# Fitting a nanobody to a putative pre-16S rRNA nuclease

The surface in question runs across several β-strands, a neighbouring helix, and a loop that follows another helical stretch. It belongs to the target, a putative pre-16S rRNA nuclease from Gammaproteobacteria, and the binder is a 120-residue nanobody.

Target sequence: MSNRPVPQIKPNQTYLGFDFGTKRIGVSIGQTITFTAKPLGNVKAVEGIPNWQTLDDYVQEWQPDGFVVGMPLNMDGSVSEMSQRANKFANRLHGRFGKPSFNQDERLSTRDARDRLENDPRYEQWKKHPVDSLAAVIILEDWFNLHRQEQSD

Starting nanobody: QVQLQESGGGLVQPGGSLRLSCAASGSTLFINAMGWYRQDPGKGRELVALIDYDGFTRYAGSVKGRFTISRDNAKNTVYLEMSSLKPEDTAVYYCNAAAYDEDGDYEKFWGQGTQVTVSS

Co-folded model of the target and the binder:
């Protein structure tokens, strides 16, 4: 987190959010007009290496301006093996697509992600989407909330 | 396993209008995204318009403001209202759907295409 530049969020931008996993990666999409996100789908992975064709399709179809990847740090803030893999994934997104890639510290969430989703008024229309993609909504909306506040300072 | 049935193509004069429809059937998969691509002979397919289950849309720059995509989720049907048609819009138009399997894995399905010809 401290090694990445602070994001400069602009109006009318589109971002993809990611809930990284070694077998499956959840994807969300969001816009800075509303600072809201919604589920988009999953990407298969093998040992944390995504199916790049599926990611190419998402990027071609939705034309994001940047990426946000959740970072499952240990609760004391130290790097876990999963957070290292998530960081590698974030770097690969930047390298492949030439768009900025940002980390979202998942410890900054103050509530159980499941409880937040189930209490969201949008949940009834979302529950047909994959669970990992719903988790990616939380990641991206938390990132929006954090950085819209920093921008307005 | 998702079957896509297109309709609404044809011949129109420049400045005319057409409405394309595409209904998805034959599967219980959740169909998240539906849309339209078009193809000139000897060229690749290009995205025309895309709409997901939640109503999020994307248009190619060349059709923005002239075409409108909409969707009926209950019928798994997508519509493309094409207005102010130009000869450059002449192409085979393909319906596309992206569905999730039970693991949430992404798969795309294609219709057989419908011809749109804009000619005076």
């Amino acid at each position: 987190m401290s090694n990445r530049p602070v994001p400069q969020i602009k109006p009318n931008q589109t971002y993809l959010g990611f809930d990284f996993g070694t077998k499956r990666i959840g994807v969300s999409i969001g816009q800075t007009i509303t600072f809201t996100a919604k589920p988009l789908g999953n990407v298969k992975a093998v040992e944390g290496i995504p199916n790049w064709q599926t990611l190419d399709d998402y990027v071609q179809e939705w034309q994001p301006d940047g990426f946000v990847v959740g970072m499952p740090l240990n609760m004391d803030g130290s790097v876990s093996e999963m957070s290292q893999r998530a960081n590698k994934f974030a770097n690969r997104l930047h390298g492949r697509f030439g768009k900025p890639s940002f980390n979202q510290d998942e410890r900054l969430s103050t509530r159980d992600a499941r409880d937040r989703l189930e209490n969201d008024p949008r949940y009834e229309q979302w529950k047909k989407h994959p669970v990992d993609s719903l988790a990616a909504v939380i990641i991206l909306e938390d990132w929006f909330n954090l950085h819209r506040q920093e921008q307005s300072d | 396993q998702v079957q896509l049935q297109e309709s609404g193509g044809g011949l129109v004069q420049p400045g005319g209008s057409l409405r394309l429809s595409c209904a998805a059937s034959g599967s219980t998969l959740f169909i998240n995204a539906m849309g339209w691509y078009r193809q000139d002979p000897g060229k690749g397919r290009e995205l025309v318009a895309l709409i997901d289950y939640d109503g999020f849309t994307r248009y190619a720059g060349s059709v923005k403001g002239r075409f409108t995509i909409s969707r009926d989720n209950a019928k798994n049907t997508v519509y493309l209202e094409m207005s102010s048609l130009k000869p450059e819009d002449t192409a085979v138009y393909y319906c596309n759907a992206a569905a999730y399997d039970e693991d949430g894995d992404y798969e795309k399905f294609w219709g057989q295409g419908t011809q749109v010809t804009v000619s005076s």

Every structure and binding effect here is a computational best guess, not a measurement. Residues are numbered sequentially along each chain, without an antibody numbering scheme. All replacements are in the binder, and each mutant is built on and compared with the parent, the best design so far.

## 1. Asp52Asn

The Asp52Asn mutant shows reduced predicted binding. It removes a negative charge from CDR2 with little change in size. Neither mutant nor parent docks reliably, so contacts cannot explain the drop. The parent stays.

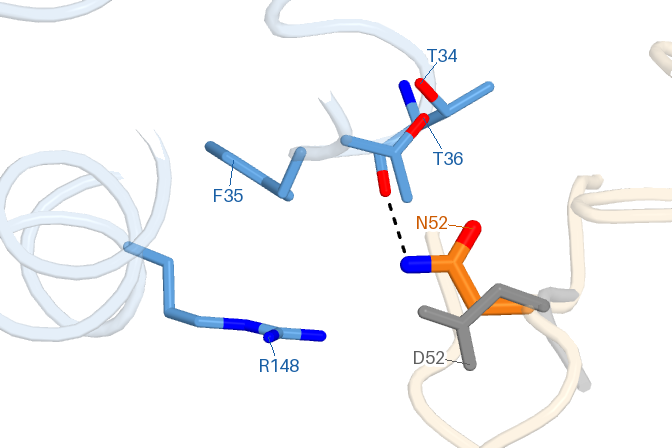
Asp52Asn near target Thr34, Phe35, Thr36 and Arg148, with the old binder laid onto the new pose, the old side chain gray, the new one orange and target residues blue. Throughout, dashed lines are the polar contacts of just the one model drawn; only those that persist from model to model count as bonds in the text.

## 2. Phe30Gln

Phe30Gln is predicted to make the nanobody bind worse. A CDR1 aromatic ring becomes a polar amide, but the placement remains too uncertain to identify a lost contact. Binder Phe30 is retained.

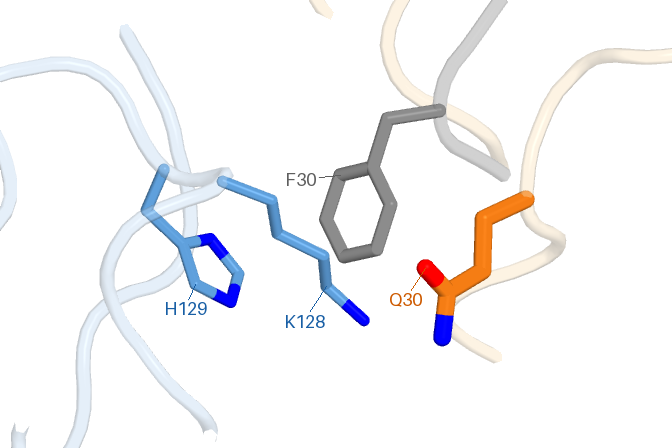
Phe30Gln near target Lys128 and His129.

## 3. Leu50Ala and Tyr100Phe

The model suggests that Leu50Ala with Tyr100Phe loosens binding. One shortens a hydrophobic CDR2 side chain and the other removes a CDR3 hydroxyl. There is still no dependable pose to interpret, and both are dropped.

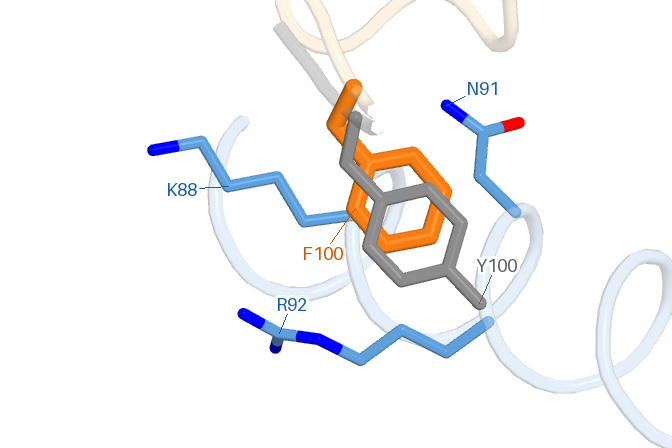
Tyr100Phe near target Lys88, Asn91 and Arg92, with the old binder laid onto the new pose.

## 4. Asp54Phe

Asp54Phe greatly boosts predicted affinity, and a well-defined complex appears. The new CDR2 ring rests against target Lys38, Trp126 and His129. Aromatic rings and the hydrocarbon stem of a lysine plausibly suit phenylalanine better than aspartate, whose charge is costly to take out of water. This mutant becomes the parent.

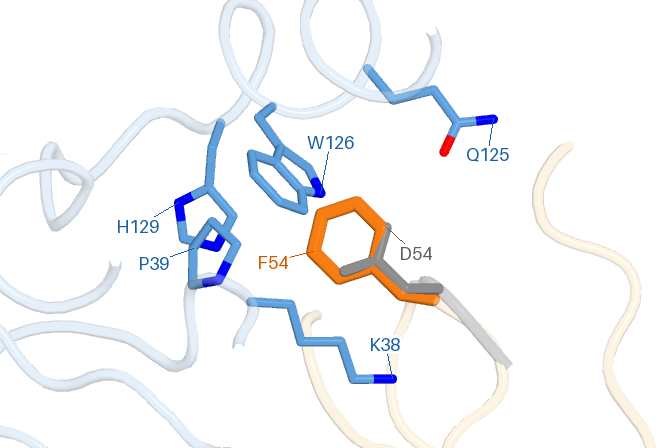
Asp54Phe among target Lys38, Pro39, Gln125, Trp126 and His129.

## 5. Phe54Tyr and Tyr100Leu

In the computed complex, the mutant carrying Phe54Tyr and Tyr100Leu binds less favorably than the parent. Binder Tyr54 keeps target Lys38 and Trp126 but trades His129 for Pro39 and Gln125. In CDR3, Tyr100 lies against target Gly41, Tyr58 and Val131 and hydrogen-bonds to Tyr58, whereas leucine reaches only Gly41. Binder Phe30 also leaves target Pro130. The CDR3 losses are a plausible cause, though neither replacement is isolated. The parent stays.

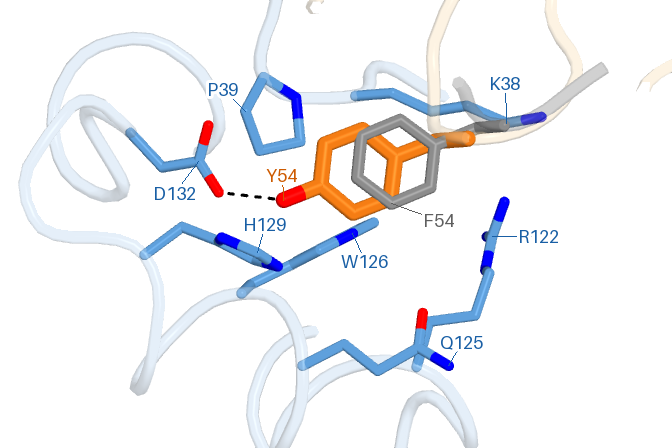
Phe54Tyr among target residues including Lys38, Pro39, Gln125, Trp126 and His129.

## 6. Gly55Asp and Gly104Asp

Next come Gly55Asp and Gly104Asp, which together help predicted binding. CDR2 position 55 only grazes target Lys38, before and after. In CDR3, Gly104 brushes target Asn42 and Lys44, while Asp104 forms a salt bridge with target Arg24. Binder Asp52 also gains contact with target Leu40. The new charge pair seems the likelier contributor, but that is not tested separately. Both replacements enter the parent.

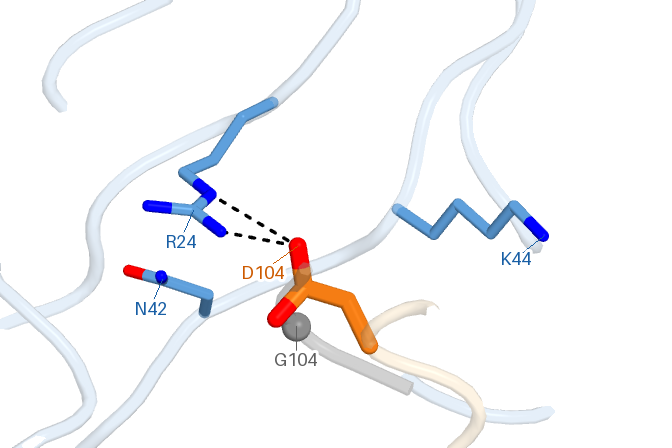
Gly104Asp beside target Arg24, Asn42 and Lys44.

## 7. Leu50Tyr and Lys108Leu

The mutant with Leu50Tyr and Lys108Leu shows sharply reduced predicted binding and no longer docks reliably. In the parent, CDR2 Leu50 sits against Glu61 and Trp62 on the target helix, while CDR3 Lys108 lies along target Asp57 and forms a salt bridge with Glu61. Tyrosine may crowd the helix, and leucine cannot pair with an acid. Either could be responsible, and both are discarded.

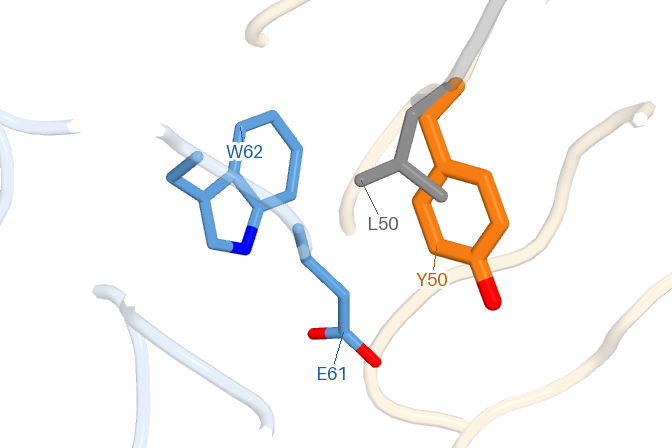
Leu50Tyr beside target Glu61 and Trp62, with the mutant laid onto the parent's pose.

## 8. Asn32Tyr

Asn32Tyr is expected to make the nanobody bind far worse. CDR1 Asn32 hydrogen-bonds to the backbone of target Leu40. Tyrosine touches target Leu40 and His129 but loses that bond. Binder Asp52 also parts from target Leu40, and binder Tyr100 from target Asn42. A compact amide apparently fits this strand where a bulky ring disturbs its neighbours. The parent stays.

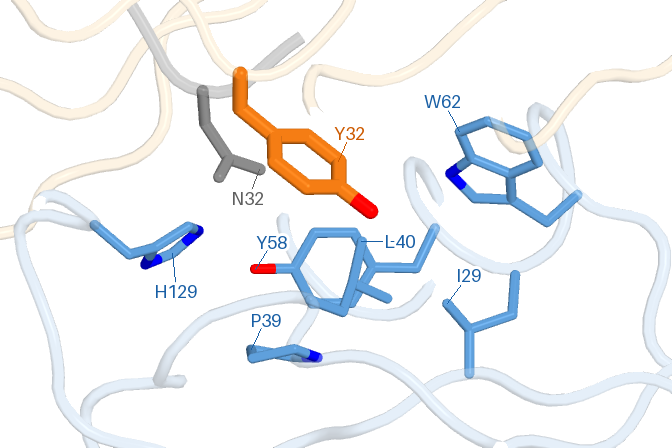
Asn32Tyr among target Ile29, Pro39, Leu40, Tyr58, Trp62 and His129.

## 9. Phe54Ile

The modelled complex suggests that Phe54Ile greatly loosens binding. In this parent, Phe54 contacts target Lys38, Pro39, Trp126 and His129, and its backbone hydrogen-bonds to Lys38. Isoleucine keeps packing against Lys38 and Trp126 and adds target Gln125, but loses the rest. Binder Asp52 leaves target Leu40, and a new hydrogen bond from binder Asn32 to target His129 does not compensate. Hydrophobicity alone seems insufficient, and the flat ring probably matters. Binder Phe54 is retained.

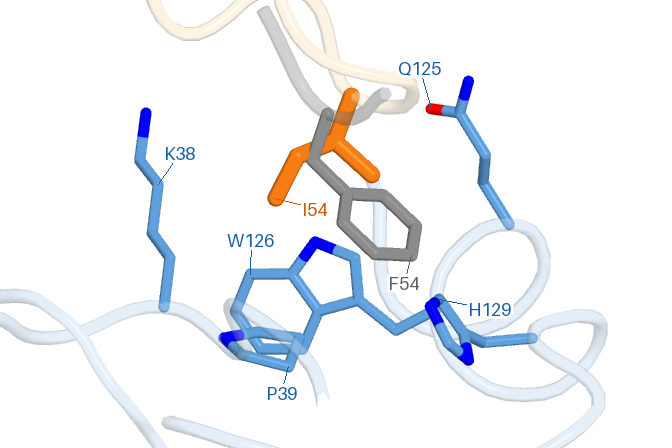
Phe54Ile among target Lys38, Pro39, Gln125, Trp126 and His129.

## 10. Asp52Asn

On the current parent, Asp52Asn boosts predicted affinity. Binder Asp52 rests against target Leu40 and Trp62. Asparagine keeps Trp62 and exchanges the Leu40 contact for a hydrogen bond to the backbone of target Pro39. Its amide can donate to a backbone carbonyl, which a carboxylate cannot, and this probably explains the gain. Binder Phe54 now reaches target Val131 and binder Phe56 reaches target Gly30, although binder Lys108 slips off target Asp57.

The same replacement fares worse in mutant 1, so its value appears to depend on an established pose. It is now carried forward.

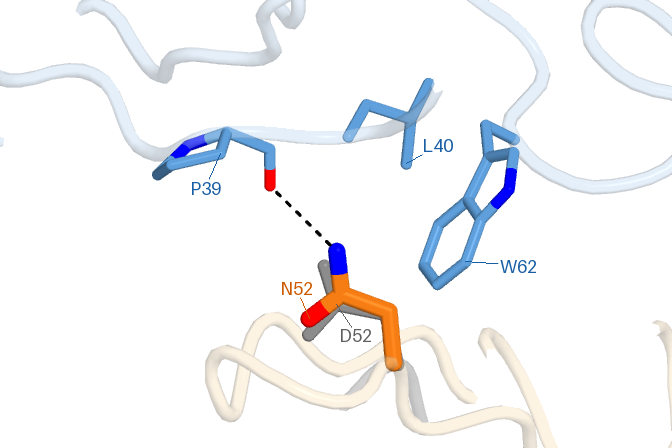
Asp52Asn beside target Pro39, Leu40 and Trp62.

## 11. Glu102Gln

In the computed complex, Glu102Gln binds about as favorably as the parent. CDR3 Glu102 only skims target Arg24, and glutamine finds no consistent partner, so this charge seems to contribute little. The parent stays.

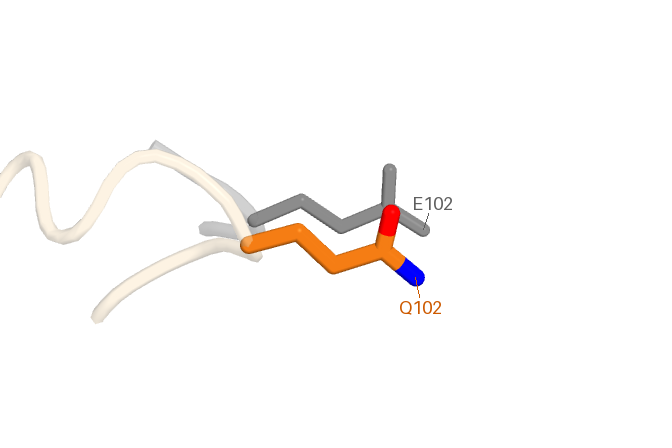
Glu102Gln, with no target residue close enough to draw.

## 12. Asp105Gln

Consider Asp105Gln, which leaves predicted binding about the same. CDR3 Asp105 forms a salt bridge with target Lys44, while glutamine merely brushes target Lys44 and Asn51. The bridge may be worth little because water competes for both charges. The replacement is not kept.

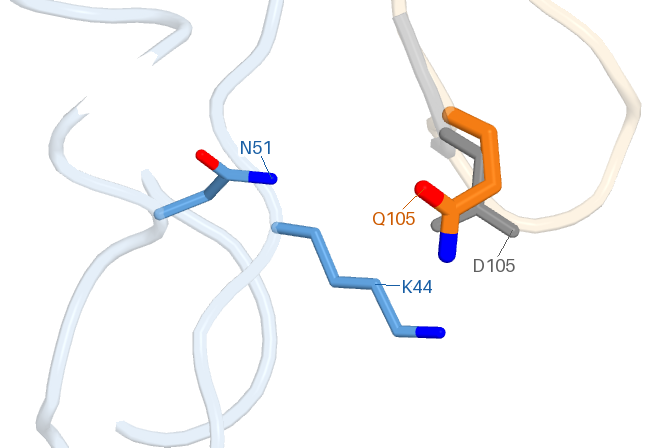
Asp105Gln near target Lys44 and Asn51.

## 13. Phe56Leu and Asp105Ser

The mutant with Phe56Leu and Asp105Ser shows reduced predicted binding. CDR2 Phe56 spans target Ile29, Gly30, Gln31 and Trp62, whereas leucine covers only Ile29 and Trp62. Binder Ser105 gives up the bridge to target Lys44, and binder Arg58 leaves target Gln63. Since that bridge is dispensable in mutant 12, the missing ring is the likelier cause, though serine is not tested alone. The parent stays.

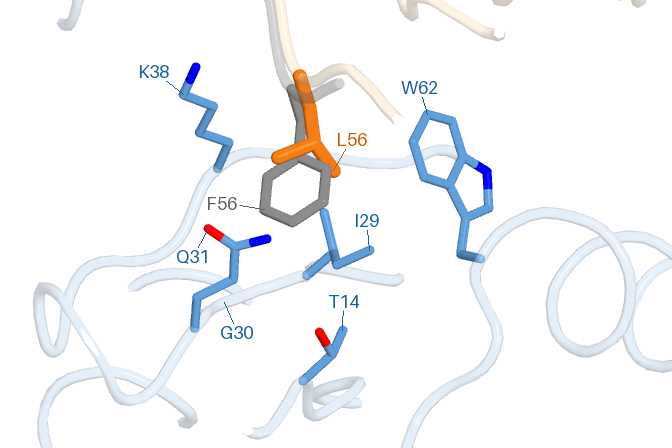
Phe56Leu among target Thr14, Ile29, Gly30, Gln31, Lys38 and Trp62.

## 14. Phe54Arg and Phe56Val

Together, Phe54Arg and Phe56Val are predicted to make the nanobody bind far worse, and its placement becomes uncertain. The parent's rings cover target Pro39, Trp126 and Val131 from position 54, and target Ile29 to Gln31 plus Trp62 from position 56. Arginine would bring positive charge near target Lys38, and valine probably lacks the reach of a ring. Their effects cannot be separated, and both are dropped.

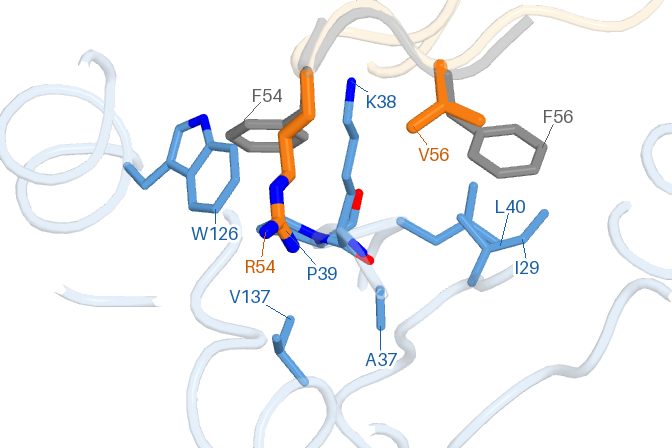
Phe54Arg and Phe56Val near target residues including Ile29, Lys38, Pro39 and Trp126, with the mutant laid onto the parent's pose.

## 15. Asn32Tyr and Phe56Ile

The model suggests that Asn32Tyr with Phe56Ile greatly loosens binding. Binder Tyr32 again forfeits the hydrogen bond to target Leu40, this time touching target Val131. Binder Ile56 keeps target Ile29 and Trp62 but trades Gly30 and Gln31 for Lys38. Hydrogen bonds from binder Asn52 to target Pro39 and from binder Tyr106 to target Glu61 also disappear. Asn32Tyr is very damaging alone, so the share due to isoleucine is unknown. The parent stays.

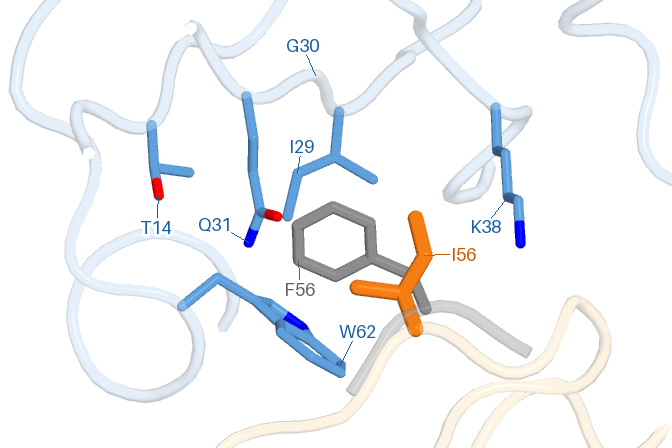
Phe56Ile among target Thr14, Ile29, Gly30, Gln31, Lys38 and Trp62.

## 16. Asp55Pro

Asp55Pro leaves predicted affinity roughly intact. Where aspartate only grazes target Lys38, proline accepts a hydrogen bond from it through the backbone and leans on target Arg122. Binder Phe54 switches its backbone bond from target Lys38 to Trp126. Binder Tyr53 gains target Gln125 but loses its hydrogen bond to target His129, and binder Phe56 leaves target Gly30. Gains and losses appear to cancel, and the parent stays.

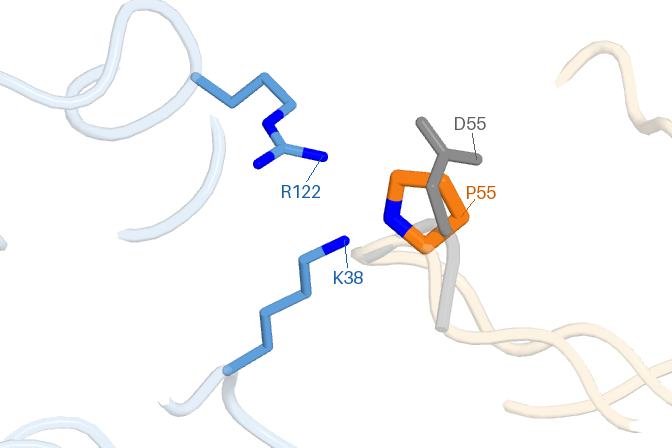
Asp55Pro beside target Lys38 and Arg122.

## 17. Tyr106Trp and Lys108Asn

In the computed complex, the mutant with Tyr106Trp and Lys108Asn binds far less favorably than the parent. CDR3 Tyr106 lies along target Thr54, Asp57 and Tyr58 and hydrogen-bonds to target Glu61. Tryptophan touches Asp57, Tyr58 and Glu61 without that bond, and binder Asn108 loses the salt bridge to Glu61. The pose shifts, costing binder Tyr53, Phe54 and Tyr100 interactions with target His129, Val131 and Gly41, respectively. Depriving target Glu61 of these polar partners is a plausible cause. Neither replacement is kept.

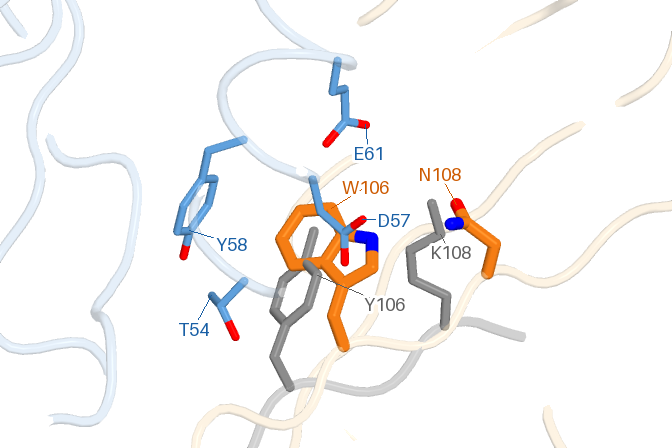
Tyr106Trp and Lys108Asn beside target Thr54, Asp57, Tyr58 and Glu61.

## 18. Phe30Val

Turning to Phe30Val, predicted binding is about unchanged. Valine keeps the ring's contacts with target His129 and Pro130 but not Val131. Binder Phe54 also leaves Val131 and binder Tyr53 loses its bond to His129, while binder Lys108 regains target Asp57. A smaller nonpolar side chain seems adequate against this loop. The parent stays.

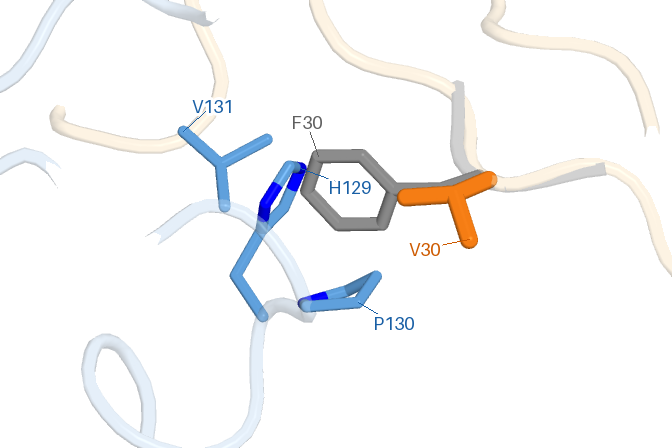
Phe30Val beside target His129, Pro130 and Val131.

## The resulting design

The best design is mutant 10, which carries Asp52Asn, Asp54Phe, Gly55Asp and Gly104Asp. It has a confidently modelled interface and is predicted to bind far better than the start.

Final nanobody: QVQLQESGGGLVQPGGSLRLSCAASGSTLFINAMGWYRQDPGKGRELVALINYFDFTRYAGSVKGRFTISRDNAKNTVYLEMSSLKPEDTAVYYCNAAAYDEDDDYEKFWGQGTQVTVSS

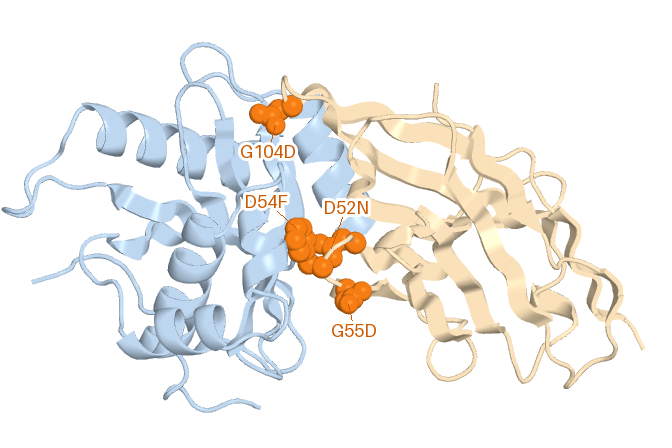
The whole final complex, with the target pale blue, the binder pale orange and the side chains that differ from the start as orange spheres.

## What this target wants from a binder

The predictions most clearly favor phenylalanine at binder position 54, against target Pro39, Trp126 and Val131. Aspartate and isoleucine are far poorer there. They also favor compact amides at binder positions 32 and 52, which hydrogen-bond to the target backbone at Leu40 and Pro39.

Paired replacements give less direct support for the remaining preferences. Binder Phe56 and Leu50 supply nonpolar cover for target Trp62, and binder Tyr100 offers a ring and a hydroxyl between target Gly41 and Tyr58. An acid at binder position 104 complements target Arg24, while binder Tyr106 and Lys108 give target Glu61 a hydrogen-bond donor and a positive charge. Binder Tyr53 and Arg58 also form hydrogen bonds with the target but are never varied.

Binder positions 30, 55, 102 and 105 each tolerate a replacement without gaining from it. The predictions argue against bulk at binder position 32, giving up the CDR2 phenylalanines, and stripping target Glu61 of its polar partners.